The target is exodeoxyribonuclease 7 small subunit from bacteria, with the sequence: MTKTTKKKTVSKSKFNFAEAFAELEKITEEFENETVDLEAGLKKFERGLELASELKTRLKEVENKVEIIKKKFED

The starting design is an 80-residue minibinder with the sequence: RPAVMRAMVRIFAKLRLLRPMGRRLLRAAPGNSRAARRIRRLLGETDRVMADSEAEYRAAGGTSPTLRREARATARRIQQ

This is the structural model for those sequences.
């Protein structure tokens, strides 16, 4: 049922912060807990950087939205 | 705004953890291999993303010393 509430797919939810952070944390934990296999480790490193970059980009979008809202109420 | 800045710290902390991972992988890679070259490119990109994140944190009203201090503390907690 609950999937209908994702109307936030509109502007604020092109990307799921919680899922991205959780995956990034799992990747960093895996590196701490296991012997590095070069092939798998490279995939994880690449994915981790991709997630961090996406999180950064999306956070900037949220910051811009908050700024726009503040200007509307300050004026 | 504090919530956004806290998220910036968490992102920066994870970026900082990726660097030693990449260096560890680089040591495991055969010298001058395609894998080694790819890892070096990813490490360079990691540094670029970190610089961008730091600039964004400053634009949001933070300071670089605060960001680095908070990110170090966050990474230490995760490692424990």

The site is a helical surface of the target. Its hydrophobic core includes Phe21, Leu24, Phe31, Leu38, Phe45, Leu49, Leu55 and Leu59, with the small Gly48 and Ala52 among them, and polar residues such as Glu25, Thr28, Lys56 and Glu63 lie alongside. The starting binder meets this surface mainly through helices 1 and 2.

All structures and effects on binding described here are computed rather than measured. Each step modifies the template, meaning the best design so far, and is compared with it.

## Step 1: valine 49 to arginine

With valine 49 changed to arginine in helix 2, predicted binding drops. The valine rests against target Lys56, whereas the arginine hydrogen-bonds to target Ser53. Binder Asp52 trades its packing on target Lys56 for a salt bridge, and binder Arg1 and Met8 lose their links to target Glu63 and Leu59. The new polar contacts apparently do not repay these losses, and the starting design remains the template.

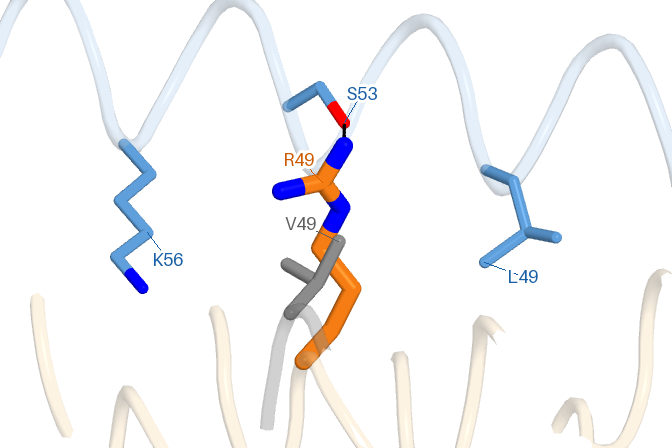
Valine 49 to arginine, with the old side chain in gray, the new one in orange, and target Leu49, Ser53 and Lys56 in blue. In every panel, a dashed line is a polar contact in that particular model; only those that persist from model to model count as bonds in the text.

## Step 2: alanine 7 to leucine

The alanine 7 to leucine variant is indistinguishable from the template in modelled binding. The larger helix 1 side chain keeps contact with target Leu59 and also reaches Phe21. However, binder Met8 leaves Leu59 and binder Arg1 loses its salt bridge, which may offset the added contact. The substitution is not kept.

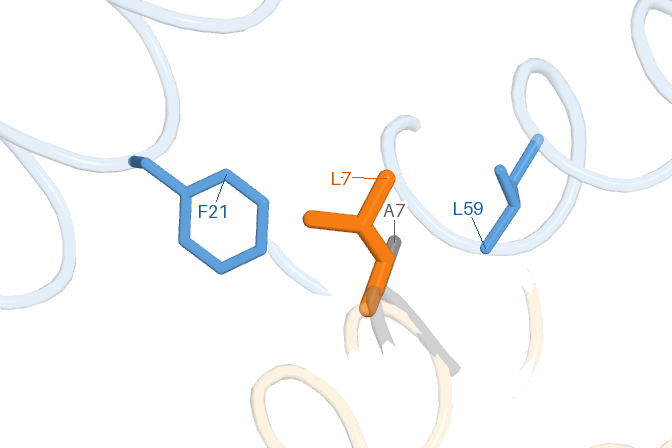
Alanine 7 to leucine, beside target Phe21 and Leu59.

## Step 3: glutamate 45 to phenylalanine, serine 53 to glycine

Changing glutamate 45 to phenylalanine and serine 53 to glycine, both in helix 2, gives a predicted affinity matching the template's. Binder position 45 shifts from target Leu49 to target Ser53, while binder Thr46 takes up contact with Leu49. Binder position 53 only grazes target Lys56 in either form. Packing seems redistributed more than extended, and the template stands.

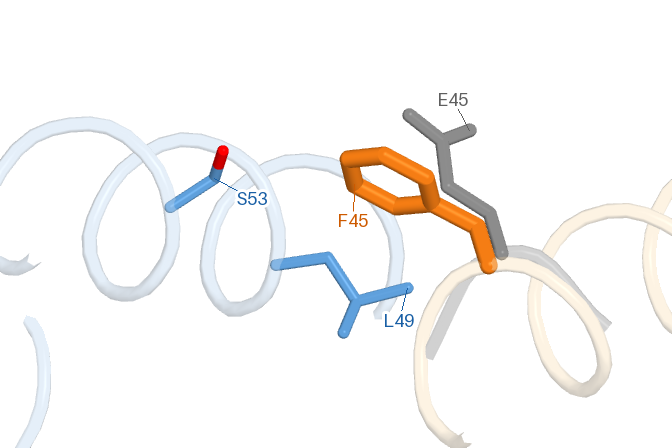
Glutamate 45 to phenylalanine, with target Leu49 and Ser53.

## Step 4: valine 4 to arginine, leucine 17 to valine

The computed effect of valine 4 to arginine together with leucine 17 to valine is neutral. In helix 1, Arg4 retains the valine's contact with target Glu63 but not with Leu59, and the shorter Val17 still reaches target Thr28. Binder Leu18 gains target Leu24, while binder Arg1 and Met8 lose contacts. Neither substitution is carried forward.

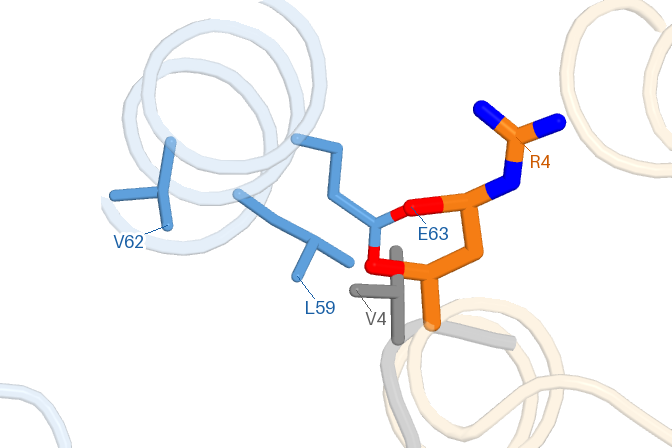
Valine 4 to arginine, near target Leu59, Val62 and Glu63.

## Step 5: arginine 1 to asparagine

The binder with arginine 1 changed to asparagine is expected to bind as avidly as the template. The arginine, in the opening loop, forms a salt bridge with target Glu63 but also lies near the like-charged target Lys70. Asparagine makes no lasting contact, so an attraction and a repulsion may be removed together. Arg1 stays.

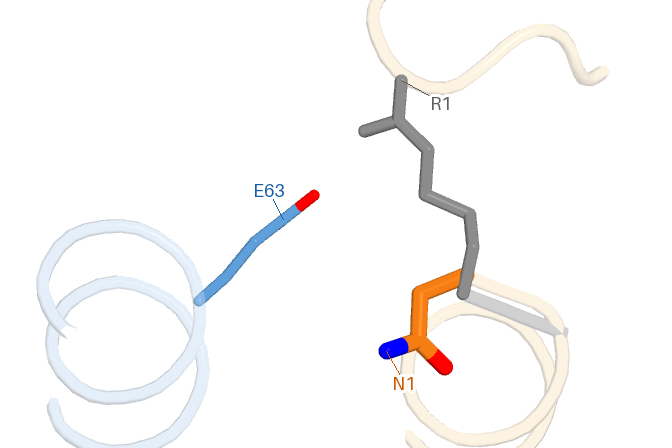
Arginine 1 to asparagine, with target Glu63.

## Step 6: leucine 15 to tyrosine

The leucine 15 to tyrosine variant loses a great deal of predicted affinity. This helix 1 leucine sits against target Ala52, in the middle of the hydrophobic surface. The variant cannot be placed reliably on the target, so its contacts are unknown. A plausible explanation is that a rigid ring with a polar hydroxyl does not fit where the helices approach closely. Leu15 is retained.

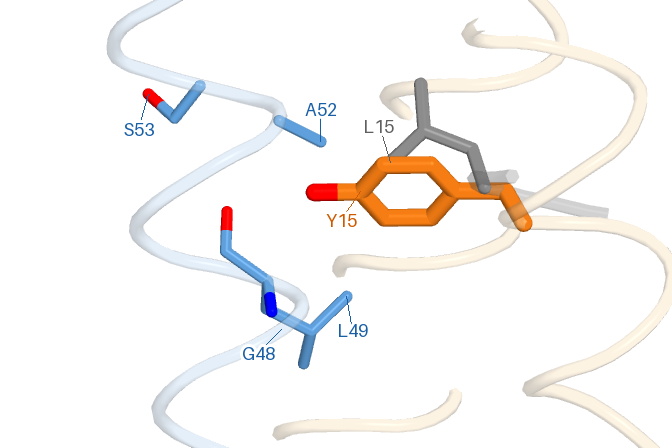
Leucine 15 to tyrosine, with target Gly48, Leu49, Ala52 and Ser53.

## Step 7: arginine 24 to isoleucine

Modelled binding falls when arginine 24 in helix 1 becomes isoleucine. The arginine hydrogen-bonds to the backbone of target Phe31, whereas the isoleucine side chain can only lean against that residue. Binder Arg1, Met8 and Lys14 also each lose a contact. The hydrogen bond appears to be worth more here than the nonpolar contact replacing it, and the template is unchanged.

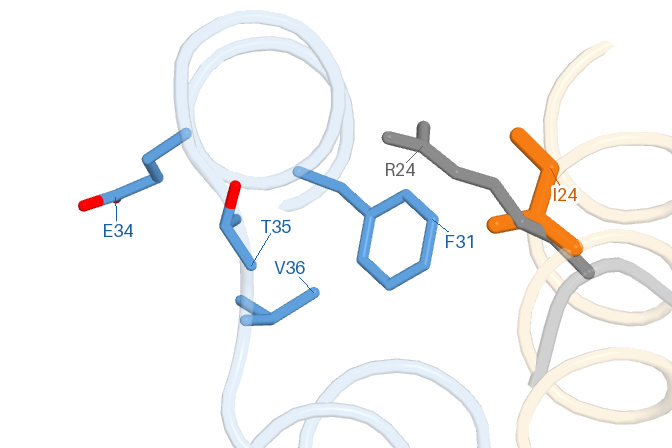
Arginine 24 to isoleucine, near target Phe31, Glu34, Thr35 and Val36.

## Step 8: alanine 35 to leucine

Set against the template, the alanine 35 to leucine variant shows about the same predicted binding. The helix 2 alanine hardly reaches target Leu38, while leucine packs against target Leu38 and Leu42. Binder Ala29 and Arg38 lose their contacts with those same residues, suggesting that the leucine merely takes over surface already covered. It is not adopted.

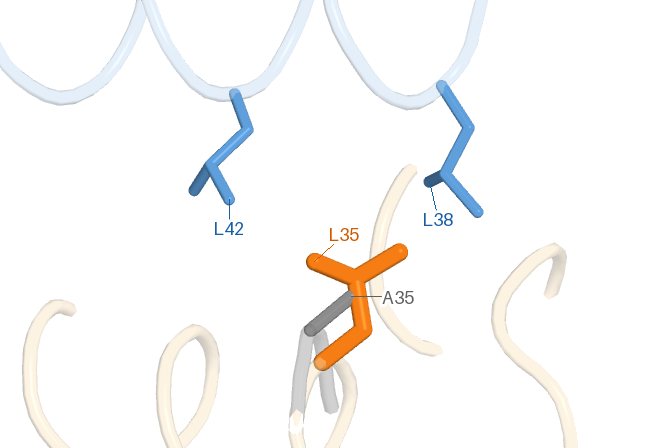
Alanine 35 to leucine, beside target Leu38 and Leu42.

## Step 9: threonine 46 to phenylalanine, aspartate 52 to glutamine

With threonine 46 changed to phenylalanine and aspartate 52 to glutamine, computed affinity is far below the template's. In helix 2, Thr46 lightly brushes target Phe45 and Leu49, and Asp52 lies against target Lys56. No dependable bound arrangement emerges for the variant. The ring may crowd the interface, or the loss of a negative charge near Lys56 may matter, but the two effects cannot be separated. Both substitutions are discarded.

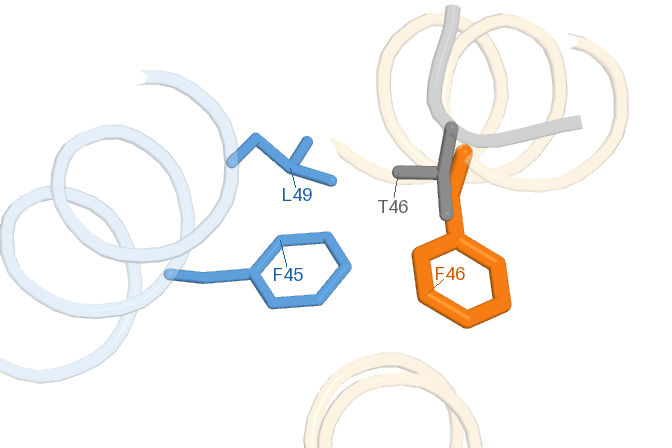
Threonine 46 to phenylalanine, with target Phe45 and Leu49.

## Step 10: isoleucine 11 to leucine, glutamate 56 to methionine

Isoleucine 11 to leucine, combined with glutamate 56 to methionine, has a favorable effect on predicted binding. In helix 1, Leu11 keeps the isoleucine's contacts with target Phe21, Leu55 and Leu59 and adds Ala52 and Lys56. In helix 2, Met56 keeps target Lys60 and adds Leu59. Elsewhere, binder Asp52 gains a salt bridge to target Lys56 and binder Met8 and Leu18 gain packing, while binder Arg1 and Val4 lose contacts.

Leucine branches farther from the backbone than isoleucine, which may suit both the helix and the pocket, and methionine offers a flexible nonpolar chain. This step alone cannot divide the credit. The double variant becomes the template.

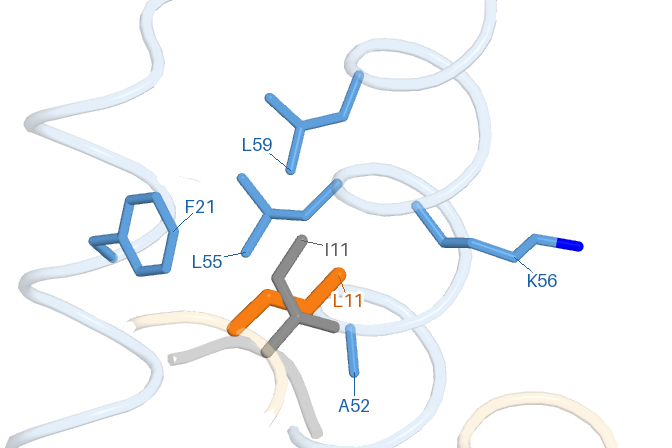
Isoleucine 11 to leucine, among target Phe21, Ala52, Leu55, Lys56 and Leu59.

## Step 11: alanine 7 to serine

With alanine 7 changed to serine, the binder is expected to hold the target about as tightly as the new template does. Both small side chains touch target Leu59, and the hydroxyl finds no new partner. Together with step 2, this suggests a tolerant position. Ala7 remains.

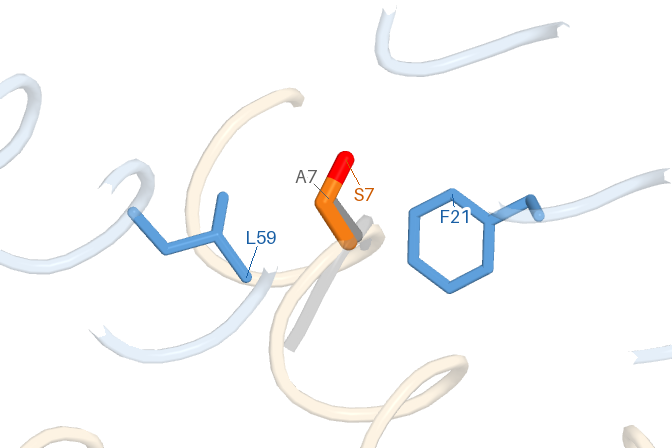
Alanine 7 to serine, beside target Phe21 and Leu59.

## Step 12: lysine 14 to asparagine

The lysine 14 to asparagine variant gains predicted affinity. In the template, this helix 1 lysine only packs against target Leu24, without the salt bridge to target Glu25 that it makes in the starting design. Asparagine preserves the packing and hydrogen-bonds to target Glu25 and Thr28, so its short amide seems well matched to this polar patch. Binder Arg1 also gains salt bridges to target Glu63 and Glu67, and binder Ala7 reaches target Phe21, although binder Leu18 leaves Leu24. Asn14 joins Leu11 and Met56 in the template.

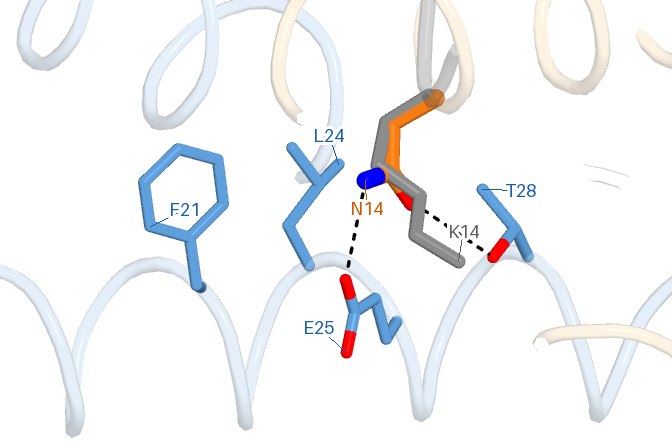
Lysine 14 to asparagine, with target Phe21, Leu24, Glu25 and Thr28.

## Step 13: methionine 56 to glutamate

Computed binding stays level when methionine 56 returns to glutamate. The glutamate contacts target Lys60 but gives up Leu59. That contact thus appears dispensable, which points to Leu11 as the likelier source of the gain in step 10, although Asn14 is now present too. The template keeps Met56.

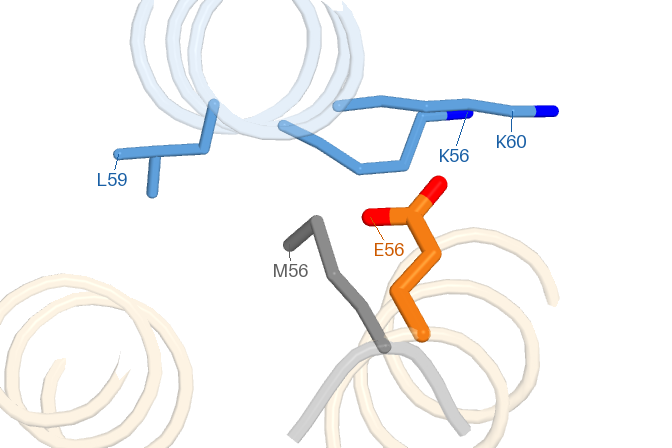
Methionine 56 to glutamate, near target Lys56, Leu59 and Lys60.

## Step 14: glutamate 45 to valine, methionine 56 to glutamine

A variant combining glutamate 45 to valine with methionine 56 to glutamine cannot be told apart from the template in predicted binding. Binder Val45 rests on target Leu49 as the glutamate does. Binder Gln56 keeps target Lys60 and exchanges contact with Leu59 for a hydrogen bond to the backbone of target Lys56. Both positions seem to accept polar or nonpolar side chains, and neither substitution is kept.

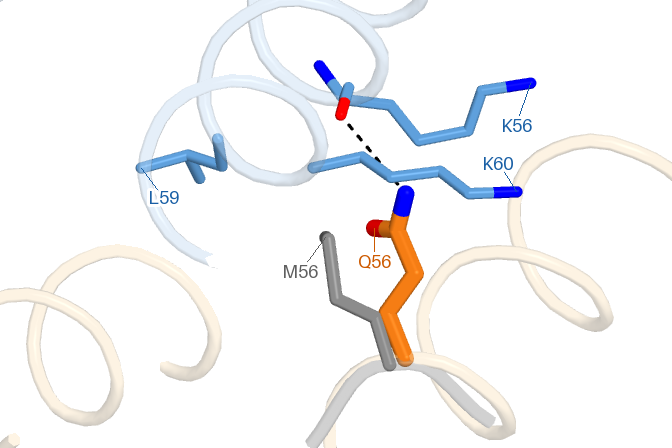
Methionine 56 to glutamine, near target Lys56, Leu59 and Lys60.

## Step 15: asparagine 14 to lysine, methionine 56 to tryptophan

Changing asparagine 14 to lysine and methionine 56 to tryptophan greatly decreases modelled affinity. Binder Lys14 touches target Leu24 and Glu25 but lacks both of the asparagine's hydrogen bonds. Binder Trp56 keeps target Lys60 and contacts Glu63 in place of Leu59. Binder Val4 and Met8 move onto Leu59, and binder Arg1 loses both salt bridges. Step 12 implies that removing Asn14 accounts for some of the decline; the bulky tryptophan may add to it but is not tested alone. The template stands.

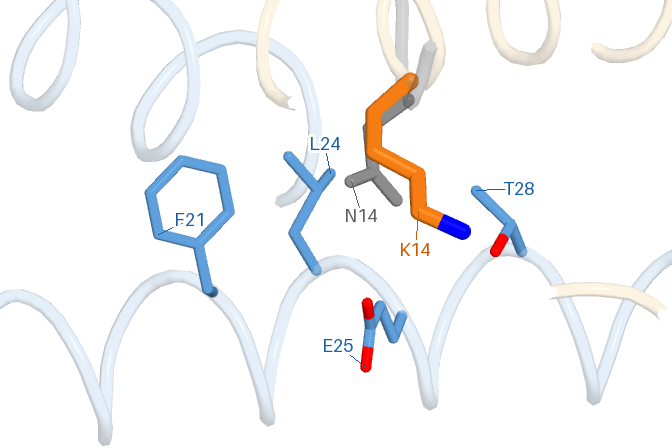
Asparagine 14 to lysine, with target Phe21, Leu24, Glu25 and Thr28.

## Step 16: proline 20 to arginine

Proline 20 to arginine is neutral for predicted binding. The helix 1 proline has no consistent partner on the target, whereas arginine forms a salt bridge with target Glu32. Binder Met21 shifts from target Thr28 to Ile27 and Lys44, and binder Leu18 regains target Leu24. The contacts do not explain the lack of benefit, though salt bridges exposed to water often contribute little. Pro20 is retained.

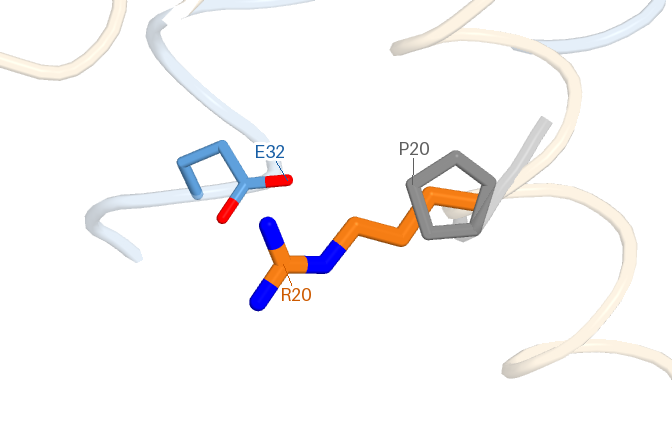
Proline 20 to arginine, with target Glu32.

## Step 17: arginine 10 to histidine, isoleucine 39 to tryptophan

The binder with arginine 10 changed to histidine and isoleucine 39 to tryptophan is expected to bind far less avidly than the template. In helix 1, His10 still touches target Phe21 but lacks the arginine's salt bridge to target Glu25, and binder Asn14 also loses its hydrogen bond to that glutamate. In helix 2, Trp39 presses on target Leu42 and Phe45, which the isoleucine only skims, while binder Ala29 leaves target Leu38. Weaker pairing with Glu25, crowding by the tryptophan, or both could be responsible. Neither substitution is adopted.

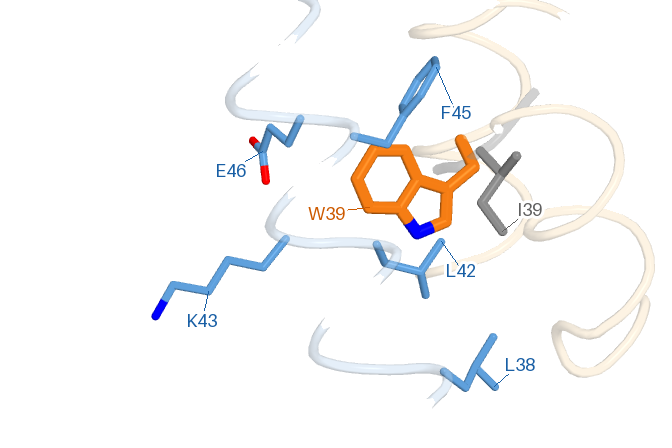
Isoleucine 39 to tryptophan, with target Leu38, Leu42, Lys43, Phe45 and Glu46.

## The resulting design and the target's preferences

The best design overall is the template from step 12, which carries isoleucine 11 to leucine, lysine 14 to asparagine and glutamate 56 to methionine. Its predicted binding is far better than that of the starting design, and its interface is modelled with confidence.

Its sequence is: RPAVMRAMVRLFANLRLLRPMGRRLLRAAPGNSRAARRIRRLLGETDRVMADSEAMYRAAGGTSPTLRREARATARRIQQ

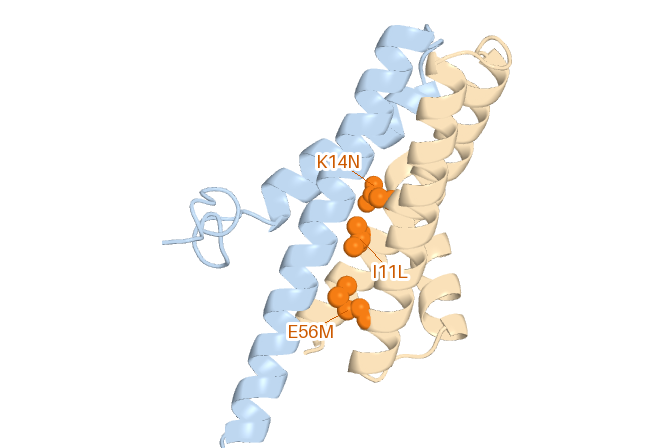
The whole final complex, with the target in pale blue, the binder in pale orange and the side chains that differ from the start as orange spheres.

The predictions favor a binder that lays medium-sized nonpolar side chains along the target's hydrophobic surface. In helix 1, Leu11 fits among target Phe21, Ala52, Leu55 and Leu59, and Leu15 covers target Ala52. Binder Leu18, Met21, Leu25, Leu42 and Leu43 continue this face over target Phe31 and Phe45, although no substitution tests them.

Beside that face, the predictions favor well-placed polar groups, most clearly a short amide at binder position 14 that bonds to target Glu25 and Thr28. Binder Arg10 also pairs with Glu25, though its contribution is not isolated, and arginine is preferred to isoleucine at binder position 24 in the starting design. Binder positions 1, 7, 20, 35 and 45 tolerate the substitutions tried without predicted benefit, and position 56 accepts methionine, glutamate or glutamine.

The predictions disfavor arginine in place of valine at binder position 49 and, more strongly, tyrosine at position 15. Large aromatic residues at binder positions 39, 46 and 56 also warrant caution, since each appears in a pair of substitutions with much poorer predicted binding.